# Shaping an antibody Fv against a Providencia helix-turn-helix protein

The starting design is an antibody Fv modelled against a largely helical surface of an HTH cro/C1-type domain-containing protein from Providencia.

Target sequence: MNDEKKLSNETLGKFIKAARLSLNITSTEMAKKASISESIYSKYEDGTLSIYIDHLVVFANILNIDLKTCFDVYISPEKYNS

Starting design: VH: QVQLVESGGGVVKPGGSLRVSCVVSGFNFGFYLIHWVRQAPGKGLEWVSSILIVNNRINYAESVKGRFTISRDNAKNSLYLQMNSLRAEDTAVYYCARLASSDDYDDGLFPWGQGTLVTVSS VL: QAVVTQPPSVSGAPGQRVIISCTGSGSNLGAGDDVHWYQQLPGTAPKLLIYGNNNRPSGVPDRFSGSKSGTSASLAITGLQAEDEADYYCQSPAGRSGYVFGGGTKLTVL

Predicted structure:
Amino acid sequence: MNDEKKLSNETLGKFIKAARLSLNITSTEMAKKASISESIYSKYEDGTLSIYIDHLVVFANILNIDLKTCFDVYISPEKYNS
Amino acid sequence: QVQLVESGGGVVKPGGSLRVSCVVSGFNFGFYLIHWVRQAPGKGLEWVSSILIVNNRINYAESVKGRFTISRDNAKNSLYLQMNSLRAEDTAVYYCARLASSDDYDDGLFPWGQGTLVTVSS
Amino acid sequence: QAVVTQPPSVSGAPGQRVIISCTGSGSNLGAGDDVHWYQQLPGTAPKLLIYGNNNRPSGVPDRFSGSKSGTSASLAITGLQAEDEADYYCQSPAGRSGYVFGGGTKLTVL
């Protein structure tokens, strides 16, 4: 994974995790709702795996966050890392 | 170096108001949950409130809801806790602490500030 | 109301092992709820000791360990030392967006 893609993945994962924690939602629940393993979900949060779009939609719905914000975080990660 | 520093504590009378501050440095505080936790003298820790800056999601403990308000000044990397209608049971050291979200210490509160003392006394 | 319960005090001699429990009531400390432990030395802010039930932050000696089973969590301290004398708090989620701390356990080293 190149440095640019790694930063995008890490920044989006960080946002998803922060939003989940703000609602006391467990990683187990996130994984279950997206029908994926907890291991795969953990890689989404730490950015070592790119989030599949169907899963991102599920996460945004659970977390009541705007998909436009998710894309901004992914596309322009430097705005959120300084 | 990641740091949180509280200030603004003091003595107020019951029914009074006071604002305490938390200045953060060494991290982008928009992606972290920042918590206020208090400790009455000789007592245990009590969670007070939290904010996720990036989407302005704020939560309060029931004991302070309607009386306490979090606000922020992103340009100053500062959070504020405005405490109104203060009661004797609000007497405590007020800490701000970061909830790690993607750092080494998942879900744990790290780091903590040094605390600032608020005394509500006649 | 979210409650987690700790013993108010425990004691041990140097070199001994002590265990501090943290027990949730009803829906607290269910499956997937992580428990964190904090050490508070006299006159200082709390310090993260154990996170995510059983993980040690950098700089915490391996004689501190955590575990969770069902609605109960434990902090174990082996090789007890005088500097371990402190207050210890467990912490868990409470409801949809809140947190709860245990009442704290005062550890006395004899």

Binder residues are labelled VH or VL, and unlabelled residues belong to the target. Numbering is sequential along each chain. All structures and binding effects here are computed estimates that only experiments could confirm.

VH Phe31 in CDR-H1 lies against Thr11, Lys14, Phe15, Val73 and Tyr80. In CDR-H2, VH Leu52 and VH Val54 cover a helix between Phe15 and Ser22, while VH Arg57 hydrogen-bonds to Ser22 and the backbone of Leu63 and Asn64. VH Asp106 in CDR-H3 forms a salt bridge with Lys17, and CDR-L3 gathers around Asn24. Each round mutates the template, meaning the best design so far.

## 1. VL Arg96→Lys

VL Arg96→Lys performs on a par with the template in silico and is not kept. Either residue in this CDR-L3 position makes a backbone-to-backbone hydrogen bond with Asn24, which plausibly explains why the side chain can change. Elsewhere, VH Asn28 loses its bond to Tyr80 and VH Leu52 its contact with Ser22, with no evident net cost.

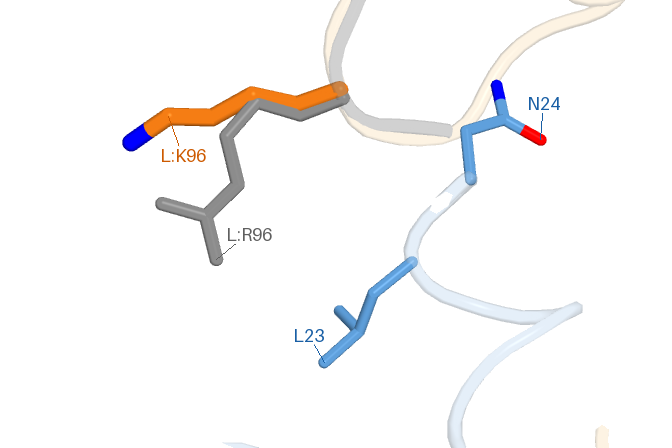
VL Arg96→Lys, with the old side chain gray, the new one orange, and target Leu23 and Asn24 blue. Dashes in these pictures mark polar contacts in a single prediction; the text follows the consensus of the predictions, so the two can differ.

## 2. VH Leu52→Ile and VH Ser102→Thr

Together, VH Leu52→Ile and VH Ser102→Thr underperform in silico. In the template, the leucine rests on Ala18, Ala19 and Ser22, and the CDR-H3 serine on Lys14. Both replacements branch close to the backbone and might fit awkwardly, but the variant cannot be placed reliably, and neither mutation can be singled out.

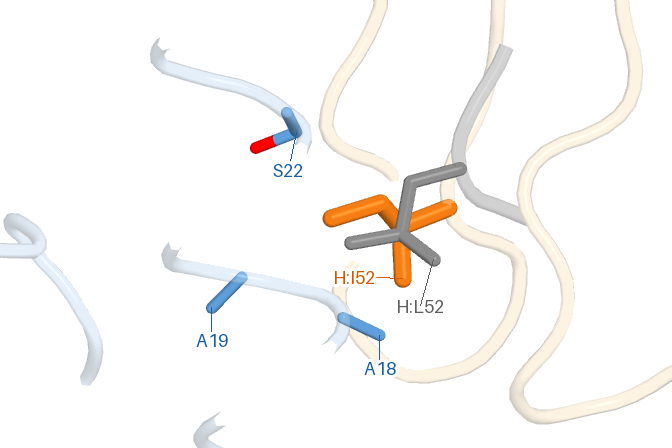
VH Leu52→Ile beside target Ala18, Ala19 and Ser22.

## 3. VH Val54→Lys

With VH Val54→Lys, the design underperforms severely in silico. Valine lies against the ring of Phe15, whereas the lysine variant has no dependable binding geometry. A long, charged side chain probably suits this aromatic surface poorly.

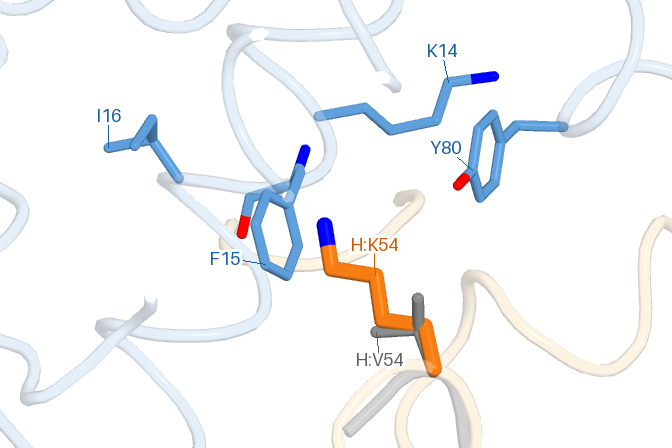
VH Val54→Lys overlaid on the earlier pose, near target Lys14, Phe15, Ile16 and Tyr80.

## 4. VH Gly30→Asn

VH Gly30→Asn outperforms the template in silico and is carried forward. The CDR-H1 glycine has no steady contact, and asparagine only grazes Tyr80. So light a touch explains little, although replacing a flexible glycine may also steady the loop beside VH Phe31.

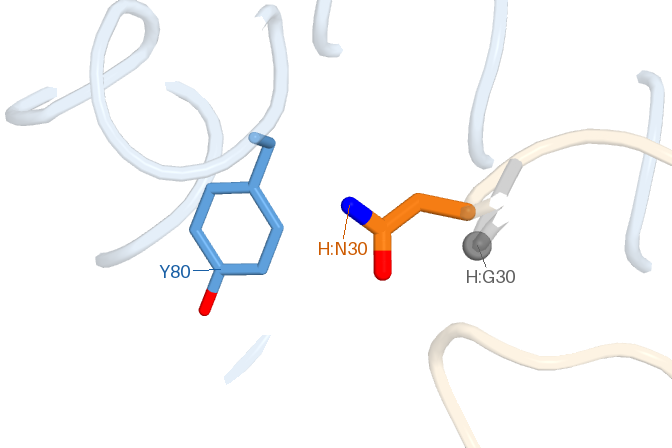
VH Gly30→Asn next to target Tyr80.

## 5. VH Val54→Ile and VL Ser97→Thr

The pair VH Val54→Ile and VL Ser97→Thr outperforms in silico, so both join the template. Isoleucine meets Phe15 and Tyr80, as valine by now does, with one more carbon to offer their rings. The CDR-L3 threonine brushes Leu23 in addition to Ser22 and Asn24, while VH Leu33 loses contact with Leu21. Fuller nonpolar packing is a reasonable explanation, but the credit cannot be divided.

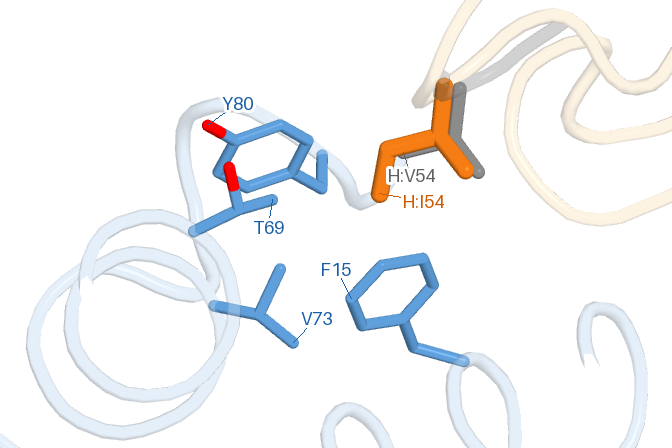
VH Val54→Ile among target Phe15, Thr69, Val73 and Tyr80.

## 6. VH Leu33→Tyr

VH Leu33→Tyr underperforms by a wide margin in silico. This CDR-H1 leucine sits against Ser22, and with tyrosine the modelled complex becomes uncertain. The larger, rigid ring may not fit so close to the helix.

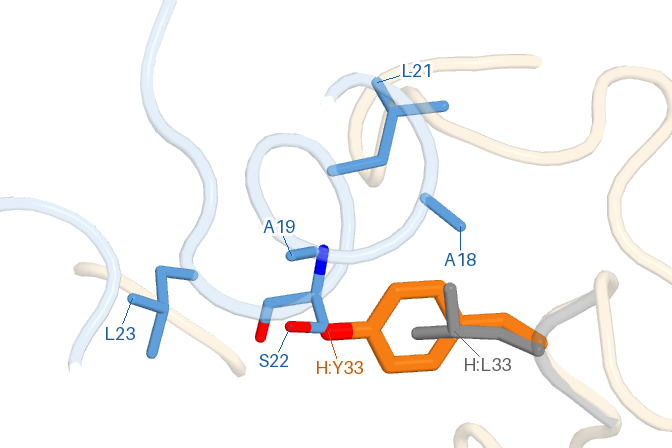
VH Leu33→Tyr overlaid on the earlier pose, near target Ala18, Leu21 and Ser22.

## 7. VH Leu33→Gly

In silico, VH Leu33→Gly also underperforms heavily. Glycine removes the side chain that meets Ser22, and again no trustworthy arrangement emerges. Since both a larger and a smaller residue fare badly, the position seems to need something near leucine's size and shape.

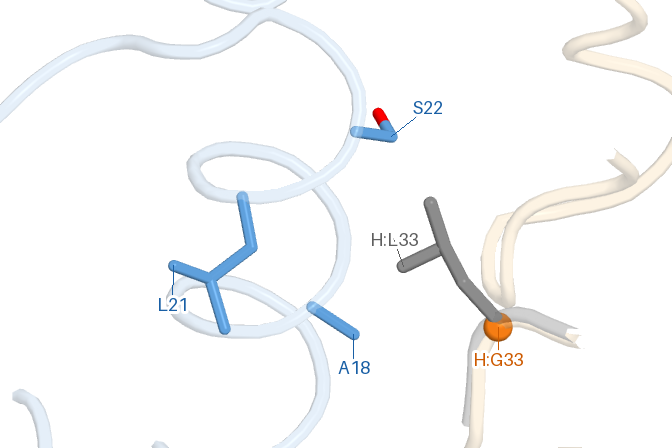
VH Leu33→Gly overlaid on the earlier pose, with target Ala18, Leu21 and Ser22.

## 8. VH Tyr105→Gly

The VH Tyr105→Gly variant outperforms in silico and becomes the template. Neither residue at this CDR-H3 position touches the target steadily, but nearby VH Asp103 gains a salt bridge with Arg20 and hydrogen bonds to the side chain and backbone of Ser27. In exchange, VH Leu99 leaves Leu21, and VL Gly95 and VL Gly98 lose their backbone bonds to Asn24. Glycine may let the loop bend into a new shape, showing how a residue can matter through its neighbours.

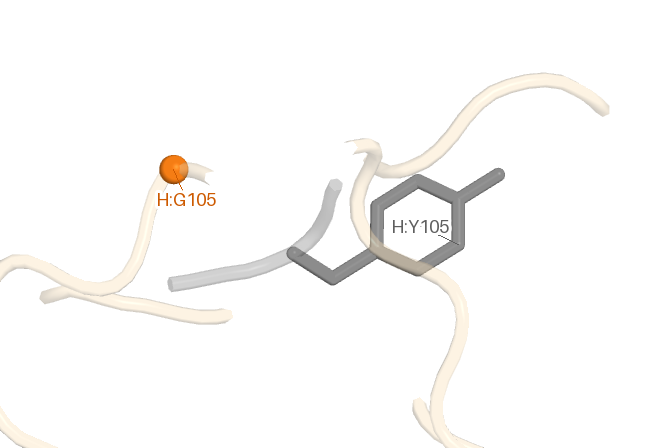
VH Tyr105→Gly, with the old binder overlaid on the new pose and no target residue close enough to draw.

## 9. VL Gly32→His and VL Gly95→Thr

Combining VL Gly32→His with VL Gly95→Thr leaves performance about level in silico, and neither is kept. The CDR-L1 histidine skims Asn24, where glycine has no steady contact, and the threonine turns a faint touch on Asn24 into a backbone hydrogen bond. VH Asp103 loses its bond to the Ser27 side chain, so gains and losses may cancel.

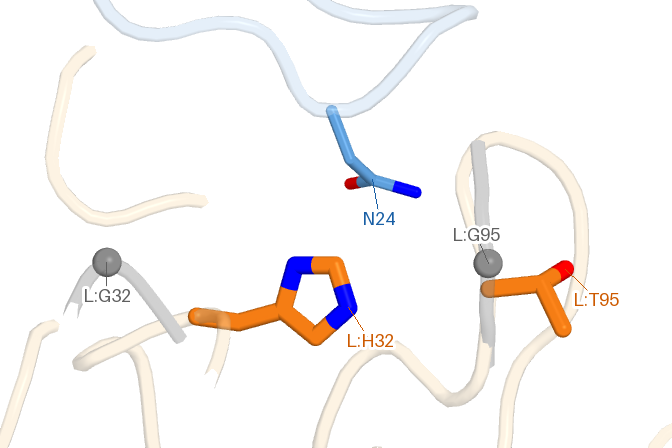
VL Gly95→Thr and VL Gly32→His around target Asn24.

## 10. VH Ile54→Leu and VH Asp106→Gln

A design carrying VH Ile54→Leu and VH Asp106→Gln underperforms in silico. Leucine keeps Phe15 and Tyr80 and adds Val73. The aspartate by now only grazes Lys17, and glutamine makes no steady contact. The exchange of round 8 reverses: the Leu21 and Asn24 contacts return, while VH Asp103 releases Arg20 and Ser27. That release may account for the decline.

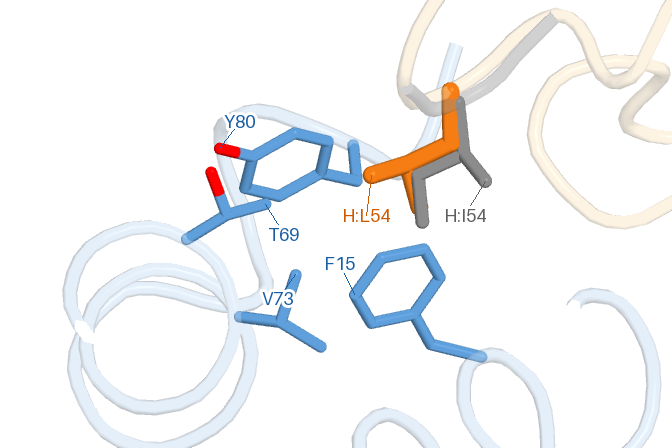
VH Ile54→Leu among target Phe15, Thr69, Val73 and Tyr80.

## 11. VH Asp106→Gln

Alone, VH Asp106→Gln underperforms the template in silico. The light touch on Lys17 disappears, and VH Asp103 again loses Arg20 and Ser27, although VL Gly95 regains its bond to Asn24. Glutamine could therefore explain round 10, leaving the effect of leucine at VH position 54 unresolved.

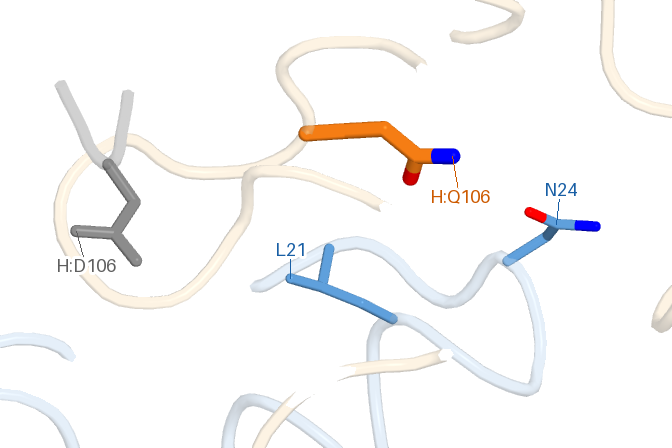
VH Asp106→Gln, with the old binder overlaid on the new pose, near target Leu21 and Asn24.

## 12. VH Ile53→Ala and VH Asp106→Gln

When VH Ile53→Ala accompanies VH Asp106→Gln, the design outperforms in silico, and both are adopted. Glutamine now hydrogen-bonds to Lys17, and VH Asp103 keeps its partners. Comparison with round 11 shows that the alanine makes the difference in this background, yet neither residue at that CDR-H2 position contacts the target steadily. Its effect is presumably indirect, perhaps through how the loops settle.

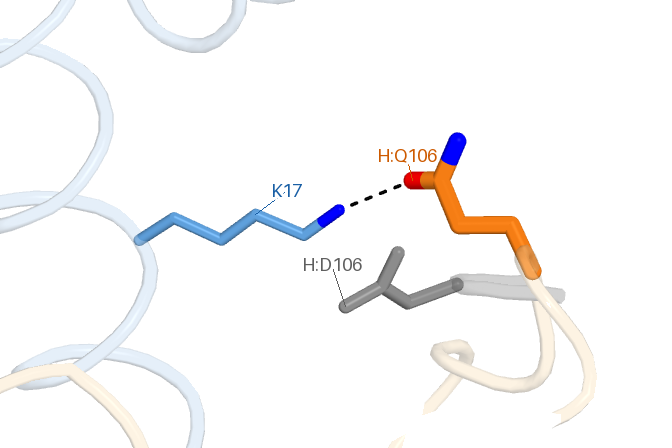
VH Asp106→Gln beside target Lys17.

## 13. VH Leu52→Ile

VH Leu52→Ile by itself underperforms sharply in silico. Both isomers rest on Ala18, so the contacts do not explain the drop. Taken with round 2, it suggests that branching next to the backbone is poorly tolerated here.

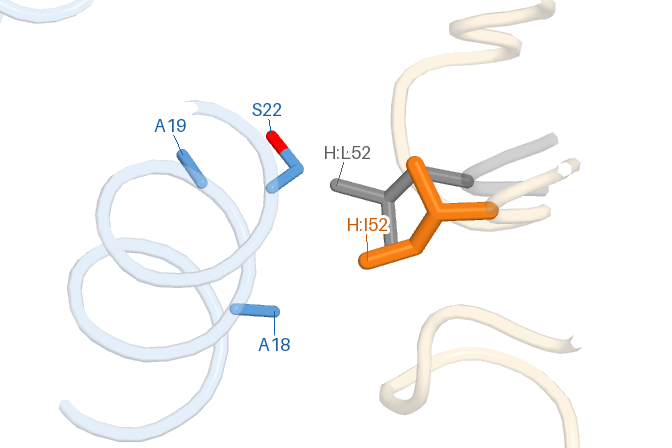
VH Leu52→Ile facing target Ala18, Ala19 and Ser22.

## 14. VH Leu52→Ser and VL Pro93→Asn

Introducing VH Leu52→Ser and VL Pro93→Asn gives a design that greatly underperforms in silico. The template's leucine covers Ala18 and its proline leans on Asn24, but the variant's placement is uncertain. Lost nonpolar surface, a looser CDR-L3 or both could be responsible.

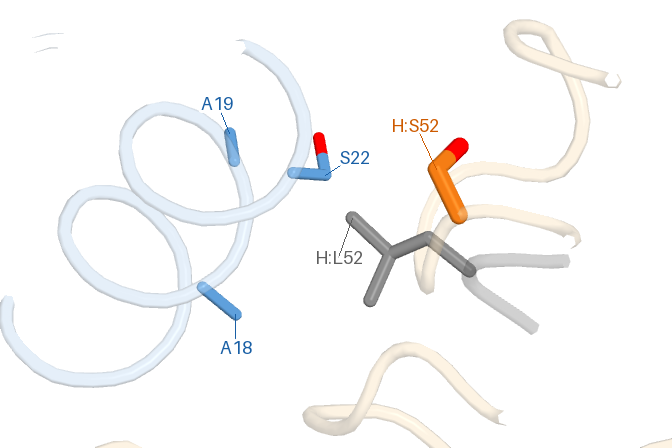
VH Leu52→Ser with target Ala18, Ala19 and Ser22.

## 15. VH Ile54→Arg and VH Ser102→Asn

VH Ile54→Arg with VH Ser102→Asn underperforms steeply in silico. Arginine still meets Phe15 and Tyr80 and adds a hydrogen bond to Tyr80. The faint contacts of VH position 102 shift from Arg20, Leu21 and Thr26 to Lys14, Lys17 and Glu45.

Elsewhere, gains include a salt bridge from VH Asp107 to Lys17, but VH Asn30 loses Tyr80, VH Asp103 loses Arg20, and VH Asp104 loses Leu21. As in round 3, a positive charge beside Phe15 may be costly, although arginine is not tested alone.

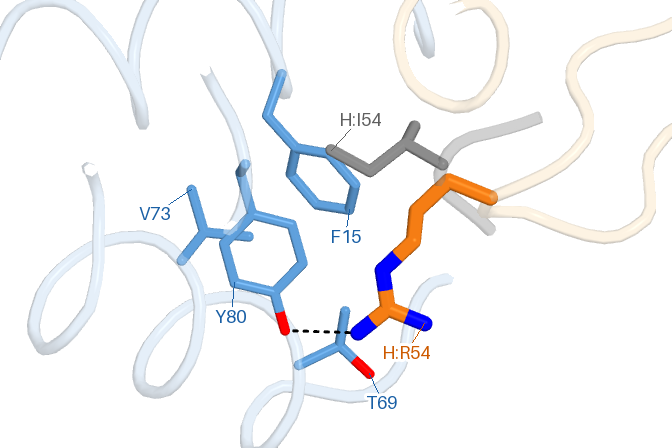
VH Ile54→Arg among target Phe15, Thr69, Val73 and Tyr80.

## The resulting design

The best design comes from round 12 and far outperforms the start in silico. It carries VH Gly30→Asn, VH Ile53→Ala, VH Val54→Ile, VH Tyr105→Gly, VH Asp106→Gln and VL Ser97→Thr, and its interface is predicted with confidence.

Final sequence: VH: QVQLVESGGGVVKPGGSLRVSCVVSGFNFNFYLIHWVRQAPGKGLEWVSSILAINNRINYAESVKGRFTISRDNAKNSLYLQMNSLRAEDTAVYYCARLASSDDGQDGLFPWGQGTLVTVSS VL: QAVVTQPPSVSGAPGQRVIISCTGSGSNLGAGDDVHWYQQLPGTAPKLLIYGNNNRPSGVPDRFSGSKSGTSASLAITGLQAEDEADYYCQSPAGRTGYVFGGGTKLTVL

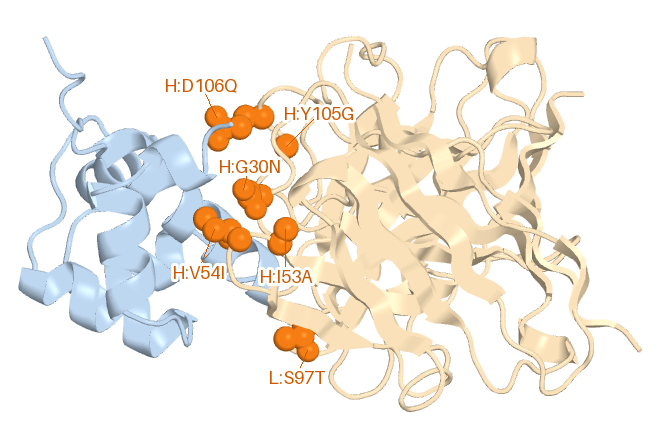
The whole final complex, with the target pale blue, the binder pale orange, and side chains that differ from the start as orange spheres.

## What this target wants

The predictions favor nonpolar side chains over Phe15, Ala18, Ser22 and Tyr80: an aromatic ring at VH Phe31, a branched aliphatic group at VH Ile54, and leucines at VH positions 33 and 52. Hydrogen-bond donors border this patch. VH Asn28 and VH Asn30 reach the Tyr80 backbone, while VH Arg57 reaches Ser22 and the backbone of Ala19, Leu63 and Asn64.

Opposite the target's basic residues, they favor an acidic, polar CDR-H3, with VH Asp103 on Arg20 and Ser27, and VH Asp104 and VH Gln106 on Lys17. Small residues at VH positions 53 and 105 appear to help indirectly, and the glutamine is favored only alongside VH Ala53. In the final model, VL Pro93, VL Arg96 and VL Tyr99 surround Asn24. That arginine also pairs with Glu29, although lysine serves about as well in the starting design.

The predictions argue against tyrosine or glycine at VH position 33, replacing VH Leu52 even with isoleucine, positive charge at VH position 54, and changes that draw VH Asp103 away from Arg20.